The target is the bacterial [ribosomal protein uS5]-alanine N-acetyltransferase.

Target sequence: MLSTSRTRIDTLSTCHADKILDYYQRNRQRLAPWEPVRGDDFWTLSYWQQRAETSQQQFAAGDAFRFVAINPNTDQIIAVCNFDNIVRGAFQACYLGYSVDGHYQGQGYMTEVLAATIDYMFTEVGLHRIMANYMPVNQASGRVLEKLGFEREGLARHYLKIAGQWQDHILTAKINDER

Starting minibinder, the first parent sequence: MSILEQLLQELEENPEDAEVRRSVHRRLQEYANSVDSLSPEEFKLILGIAKIFQQYGADGSDDGNFTYI

Structure prediction before any mutation:
């Protein structure tokens, strides 16, 4: 469990299943252009119960770390961030994905949550490198990553299929600067 | 054919198969643990593997890991 000045950060667990379904339902239309087409199961409670259980197991094994940020005044999930594709050893890196609730855009919440969770990944999990890739038109994500110290490493053409179409992504990474 | 080329090929042939993705991830982890460093070509191959995991999920989930607003 982590906290920031305005949020409580939990690891995704079975007690969050209804709250994370609510988060995705509230944001469905806004997020759709930025995500792959979701299957019908995604919008069910049983899907999120199973995914939350898997996420608890993955956290315990160090295989993936999925966080939810909660507004303590409303008890609602307002942001998610996921660290997965973790490879240790000579690679010591993972990939980061995230989103924030529409009512919380442009207010520094995403940066605030990511700063805390990235610090956890570097100090507690011990990774050397975190990669985050975003579509060029998503300038808001670019600004968040820049503020957090991510640096551009390239452009990957037709990198992922998003909303039914292959999309370019700007490739970025943040290196664990030992202090 | 190197181990990383074999892993990428297996994944490209069956990217939707969760058991293939789990097997490739485990074997990638074993390889990364077995070496002191990665060549530029090996790094490129790992990024190719990670792209597929980002699209399909590394652990059998139907979601990758995406960055947005």
């Amino acid at each position: 469990m982590l906290s920031t000045s305005r949020t409580r950060i939990d690891t995704l667990s079975t007690c969050h299943a209804d709250k994370i379904l609510d988060y995705y339902q509230r944001n469905r239309q806004r997020l759709a252009p930025w995500e792959p087409v979701r299957g019908d199961d995604f919008w069910t409670l049983s899907y999120w119960q199973q995914r939350a259980e898997t996420s608890q197991q993955q956290f315990a094994a160090g295989d993936a770390f999925r966080f939810v940020a909660i507004n303590p005044n409303t008890d609602q999930i307002i942001a998610v961030c996921n660290f997965d594709n973790i490879v240790r050893g000579a690679f010591q890196a993972c990939y980061l994905g995230y989103s924030v609730d529409g009512h919380y855009q442009g207010q520094g919440y995403m940066t605030e949550v990511l700063a805390a969770t990235i610090d956890y990944m570097f100090t507690e999990v011990g990774l050397h490198r975190i990669m985050a890739n975003y579509m060029p038109v998503n300038q808001a994500s670019g600004r968040v990553l820049e503020k957090l110290g991510f640096e551009r490493e390239g452009l990957a053409r037709h990198y992922l299929k998003i909303a039914g179409q292959w999309q370019d992504h700007i490739l970025t990474a943040k290196i664990n600067d030992e202090r | 054919m190197s181990i990383l080329e074999q892993l990428l090929q297996e994944l490209e042939e069956n990217p939707e198969d969760a058991e293939v993705r789990r097997s490739v991830h485990r074997r990638l982890q074993e390889y990364a643990n077995s070496v002191d460093s990665l060549s530029p070509e090996e790094f490129k191959l790992i990024l190719g593997i990670a792209k597929i995991f980002q699209q399909y999920g590394a652990d059998g989930s139907d979601d990758g890991n995406f960055t947005y607003i």

All structures and binding effects described here are inferred by computation, not measured.

Which direction does affinity move with the binder replacements A32M and N65P? Sharply downward, by prediction, so the parent sequence stays. M32 adds contact with target V87 and F91, but proline loses the hydrogen bonds from loop residue N65 to target D84 and the backbone of N82, Y95 and G97. That loss is a plausible cause, though neither replacement is tested alone.

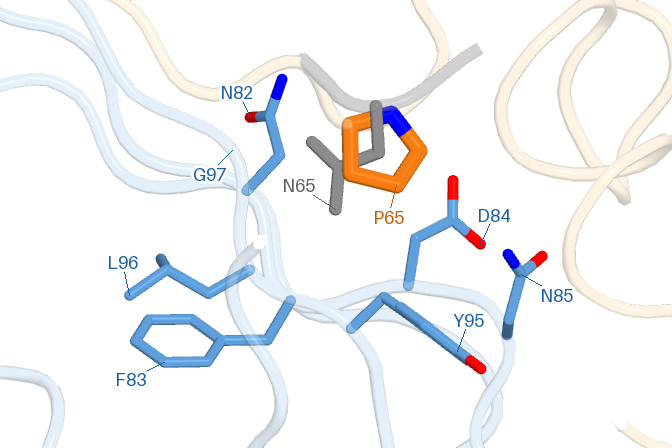
N65P near target N82, D84, Y95 and G97, with the old side chain gray, the new one orange and target residues blue. Dashes in these pictures mark polar contacts in a single prediction; the text goes by what most predictions agree on, which may be fewer bonds.

Do A58V and D63R weaken or strengthen binding? They are predicted to strengthen it, and this mutant becomes the parent sequence. In the binder's loop, valine rests against target N85, which alanine only grazed. D63R gives up a salt bridge to target R38, while binder D62 gains one to target R51. The new contacts may outweigh what is lost.

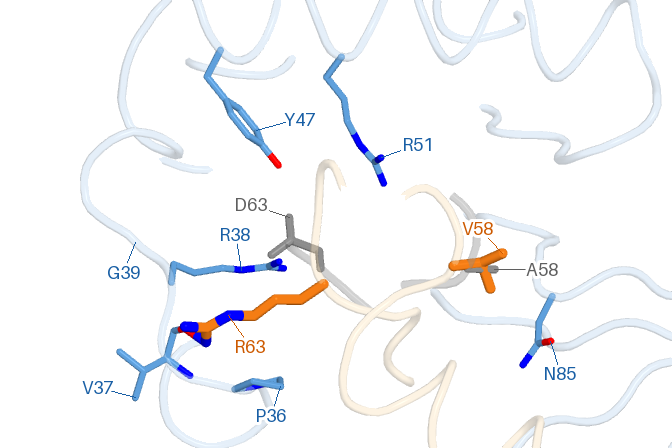
D63R and A58V with target P36, V37, R38, R51 and N85.

True or false: H25Y, F43Y and K51R would boost affinity? True, predicted affinity rises, and all three are carried forward. On the second helix, Y25 keeps histidine's hydrogen bond to the backbone of target I86 and adds packing there. On the third, Y43 still meets target F91 but leaves R129, while R51 holds target Y159 as lysine did. No single replacement can take the credit.

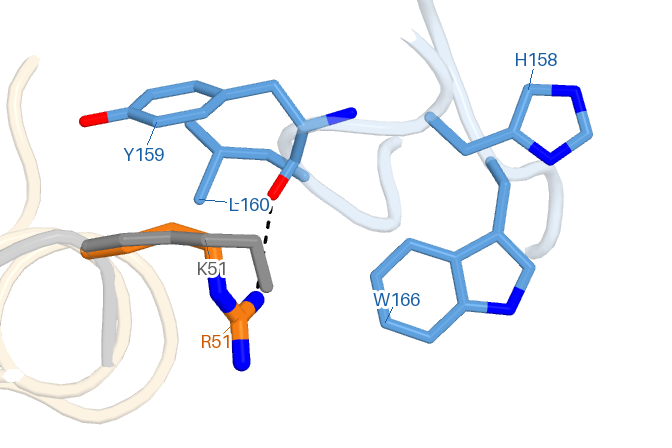
K51R beside target Y159, L160 and W166.

What are D36E and R51K likely to do to binding? Likely nothing, and the parent sequence stays. Either acid at binder loop position 36 only brushes target A90. Lysine and arginine at 51 both lie against target Y159 and hydrogen-bond to its backbone, suggesting that either long donor serves.

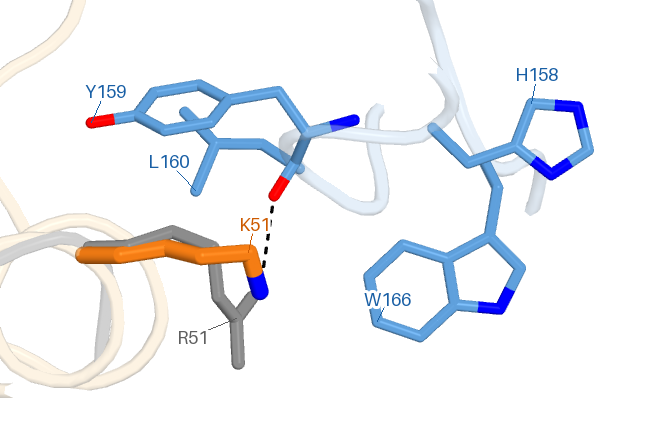
R51K beside target Y159, L160 and W166.

Which way does affinity move with Y25H and Q54L? Nowhere in the prediction, so neither is kept. H25 loses the packing against target I86 but retains the hydrogen bond. On the third helix, L54 drops glutamine's hydrogen bond to target Y159 yet still fits against Y95, Y159 and L160, so filling that space may be enough here.

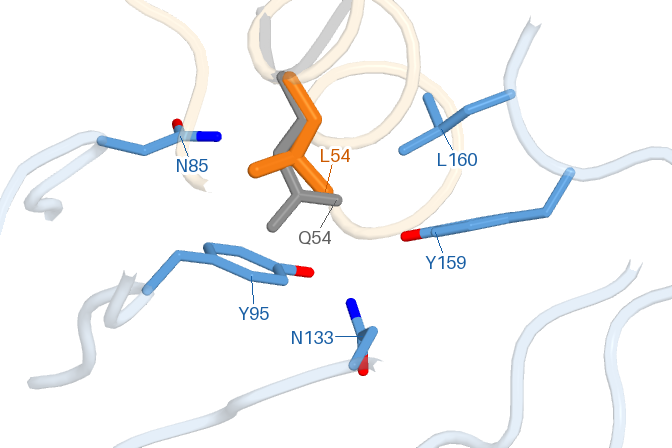
Q54L among target Y95, N133, Y159 and L160.

Do S37M and D59T weaken or strengthen binding? Neither; modelled binding is steady, and the mutant is set aside. Methionine, like serine, hardly reaches target A90, and threonine loses the hydrogen bond from binder D59 to target Q58. Neither loop position appears decisive.

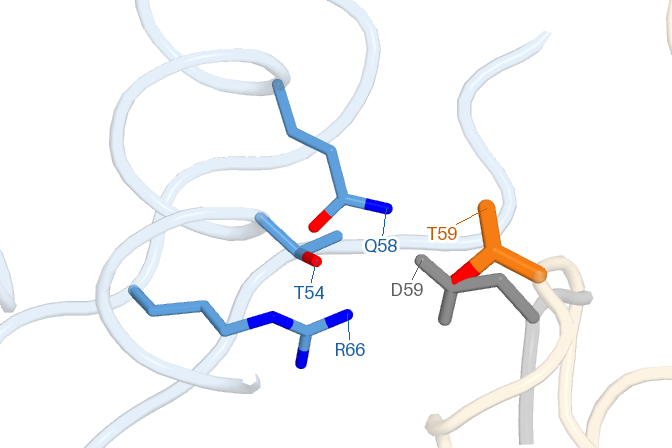
D59T near target T54, Q58 and R66.

True or false: V24I and Y68S would boost affinity? False; computed affinity stays level, and the parent sequence stands. Binder position 24 has no lasting target contact either way. On the binder's strand, serine trades the ring's contact with target Y98 for contact with W34 and hydrogen bonds to E35 and the Y98 backbone, perhaps an even exchange.

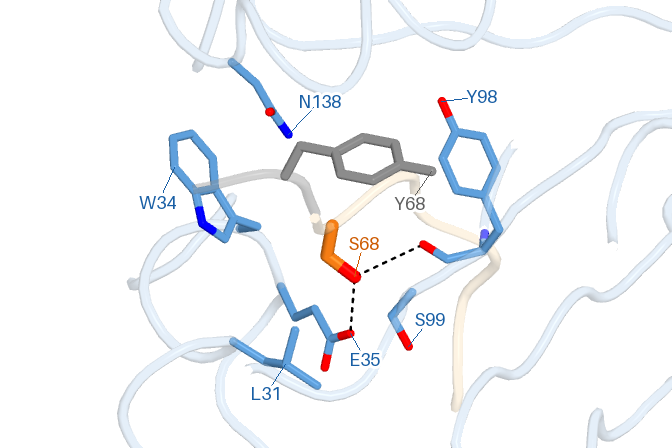
Y68S near target W34, E35 and Y98, with the old binder overlaid on the new pose.

What are D62N and Y68H likely to do to binding? No change is expected, and neither is adopted. Removing the charge at binder position 62 ends both a salt bridge to target R66 and a repulsion from D84, effects that may cancel. H68 settles against target L31, W34 and E35, with its backbone bonded to that of Y98.

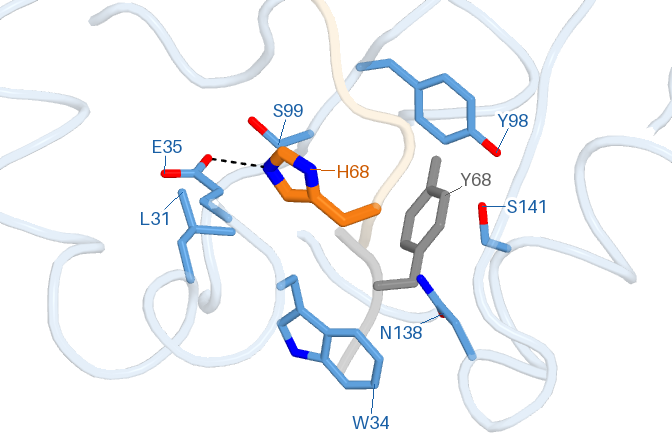
Y68H near target L31, W34, E35 and Y98, with the old binder overlaid on the new pose.

Which direction does affinity move with S61W and Y68A? It is predicted to stay put, so the parent sequence remains. Tryptophan exchanges a backbone hydrogen bond to target R51 for broad contact with target L12, W48, R51 and R66. Alanine largely loses touch with target Y98, so a gain in the loop could be masking a loss in the strand.

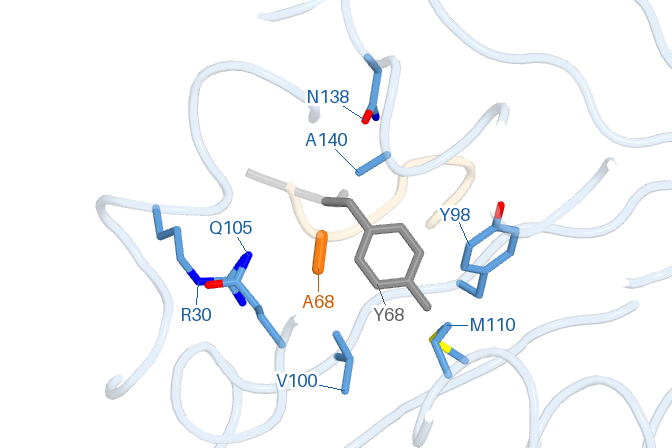
Y68A near target Y98, V100 and N138.

Do Y43R and Y68H weaken or strengthen binding? Neither, by prediction, and the mutant is dropped. R43 gives up most of tyrosine's contact with target F91, while H68 meets target W34 and E35 and pairs with the Y98 backbone. A ring at binder position 43 seems dispensable in this combination.

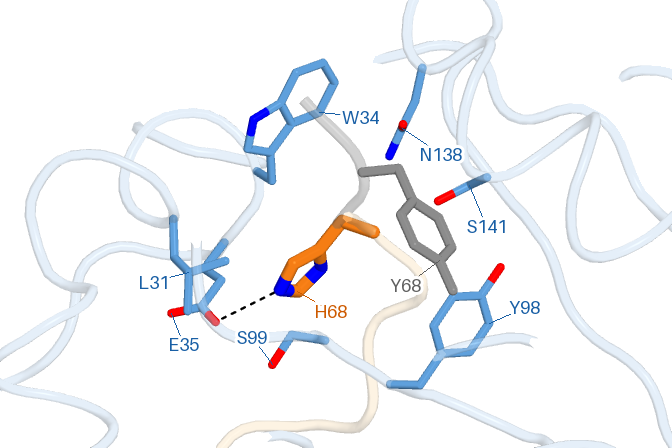
Y68H beside target W34, E35 and Y98, with the old binder overlaid on the new pose.

True or false: L38I and Y68E would boost affinity? False; predicted affinity goes down, and both are discarded. In the binder's loop, isoleucine keeps leucine's contact with target A90 but loses F91. E68 sits much as histidine did, but brings a negative charge close to target E35. Since mutants with serine, histidine or alanine there hold level, repulsion is a reasonable suspect, as is the lost F91 contact.

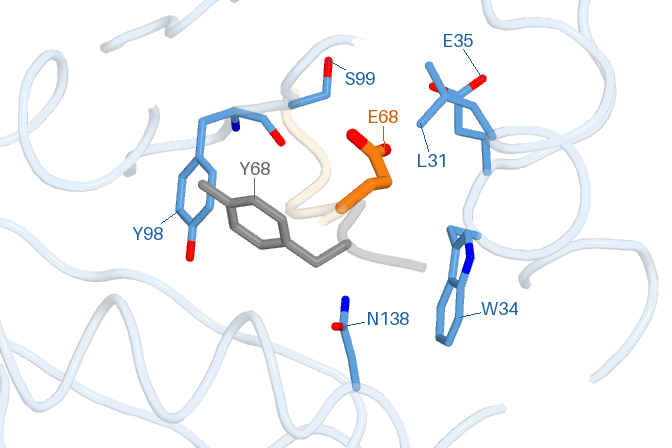
Y68E near target L31, W34, E35 and S99, with the old binder overlaid on the new pose.

What are Q29E and I46L likely to do to binding? They are expected to diminish it, so the parent sequence stays. On the second helix, E29 keeps a hydrogen bond to the backbone of target R88 but loses the one to I86, plausibly because glutamate lacks glutamine's amide donor. L46 still touches target F91, though its different shape may also matter.

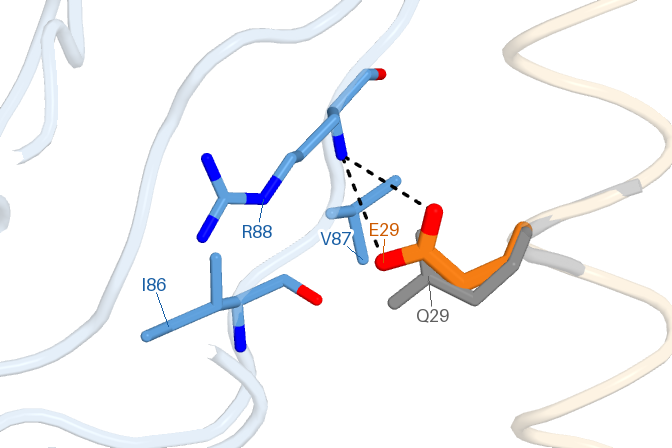
Q29E beside target I86, V87 and R88.

Which way does affinity move with A50G and T67V? Upward in the prediction, making this mutant the parent sequence. On the third helix, glycine loses alanine's contact with target Y95 but keeps the backbone hydrogen bond to N85. On the strand, threonine lay against target W34, whereas valine nestles among Y98, A132, N133 and Y134 and bonds through its backbone to N138. A nonpolar side chain may suit this partly aromatic site, though its effect is not separated from glycine's.

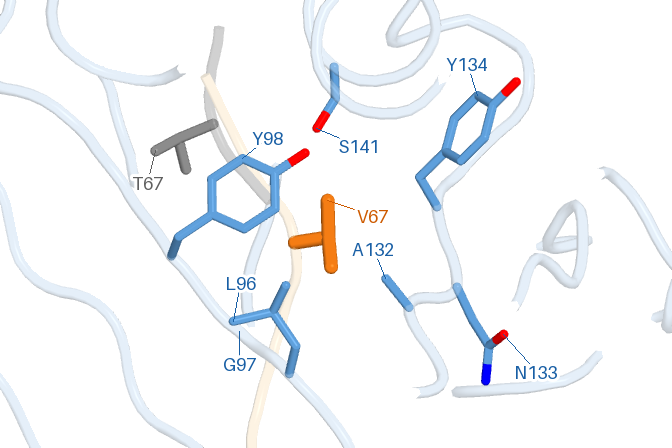
T67V among target Y98, A132, N133 and Y134, with the old binder overlaid on the new pose.

Do L28F and F66Y weaken or strengthen binding? They weaken modelled binding and are not kept. F28 meets target V87 as leucine did. Y66 still lies against target P36, L160 and I162, but its backbone hydrogen bond to Y98 disappears. Accommodating the added hydroxyl may shift the strand, or the bulkier F28 may nudge the second helix.

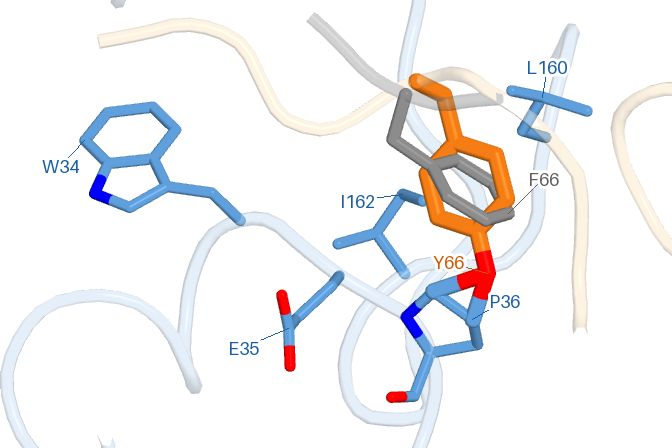
F66Y near target P36, L160 and I162.

True or false: R51F, Q54L and V58L would boost affinity? False; computed affinity falls steeply, and the parent sequence stands. Binder F51 loses the hydrogen bond to the backbone of target Y159, L54 loses those to target N133 and Y159, and L58 slips away from target N85. Q54L was tolerated earlier, which points toward the other replacements or the combined loss of polar contacts.

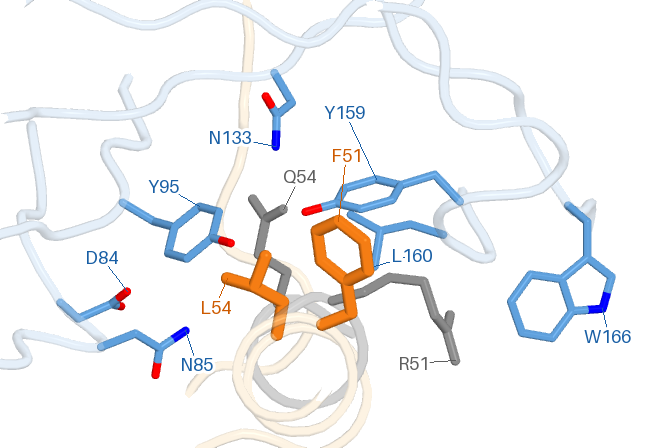
Q54L and R51F among target Y95, N133, Y159 and L160.

What are L38F and R51L likely to do to binding? They are predicted to diminish it greatly, and neither is retained. F38 preserves contact with target A90 and F91. L51 touches target Y159, but its side chain cannot bond to the backbone there, and binder Q54 and Q55 lose packing with target L160 and K161. This echoes R51F and suggests that position 51 needs a donor.

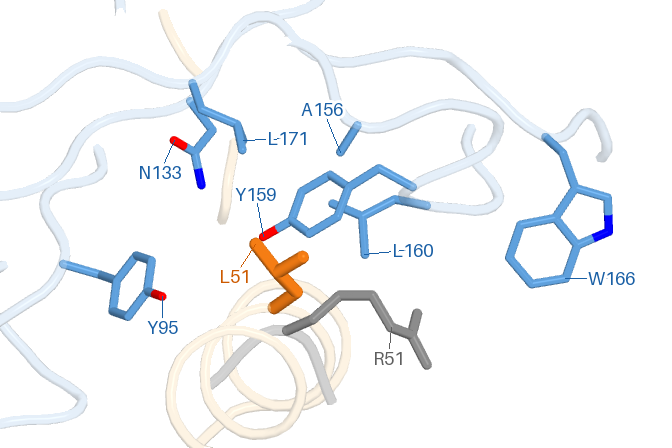
R51L beside target Y159, L160 and W166.

Which direction does affinity move with I46P and D62E? Far downward, by prediction, so the mutant is set aside. P46 still meets target F91, but proline probably distorts the third helix, where binder Y43, L47 and G50 all lose contacts. E62 gives up the salt bridge to target R51. Since the earlier D62N mutant lost that position's contacts and held level, proline is the likelier cause.

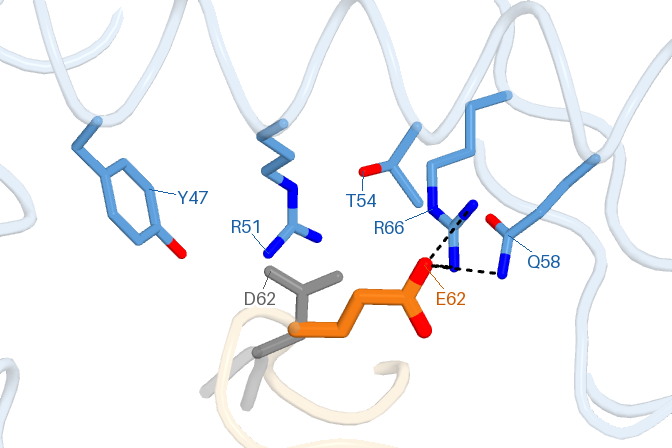
D62E near target Y47, R51 and R66.

The best design carries H25Y, F43Y, A50G, K51R, A58V, D63R and T67V, and is predicted to bind far better than the starting minibinder, with a confidently modelled interface.

Final sequence: MSILEQLLQELEENPEDAEVRRSVYRRLQEYANSVDSLSPEEYKLILGIGRIFQQYGVDGSDRGNFVYI

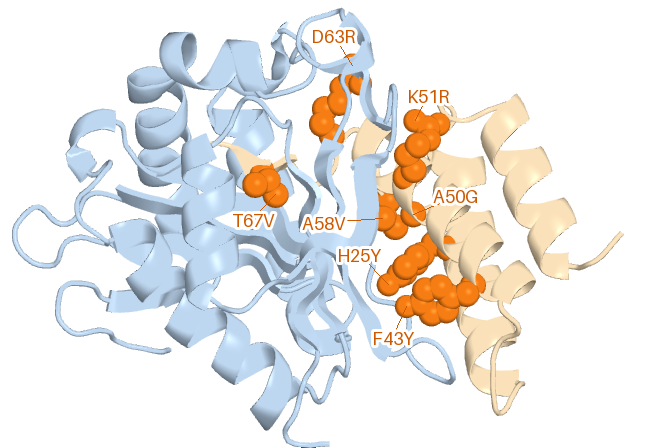
The final complex, with the target pale blue, the binder pale orange and side chains that differ from the start as orange spheres.

What does this target want from a binder? The predictions favor hydrogen bonds to its backbone, surrounded by snug nonpolar contacts. On the binder's helices, that means glutamine at 29 for target I86 and R88, and arginine or lysine at 51 for target Y159. In the loops, they favor leucine at 38 against target F91, valine at 58 against target N85, and asparagine at 65 bonding to target N82, D84 and Y95. On the strand, they favor phenylalanine at 66, paired with the backbone of target Y98, and valine at 67 beside target Y134.

Binder position 68 accepts several uncharged side chains, and 25 and 43 also allow some variation. Because replacements always come in groups, individual roles remain inferences, but the predictions argue against proline at 46 or 65, glutamate at 29 or 68, and a purely hydrophobic side chain at 51.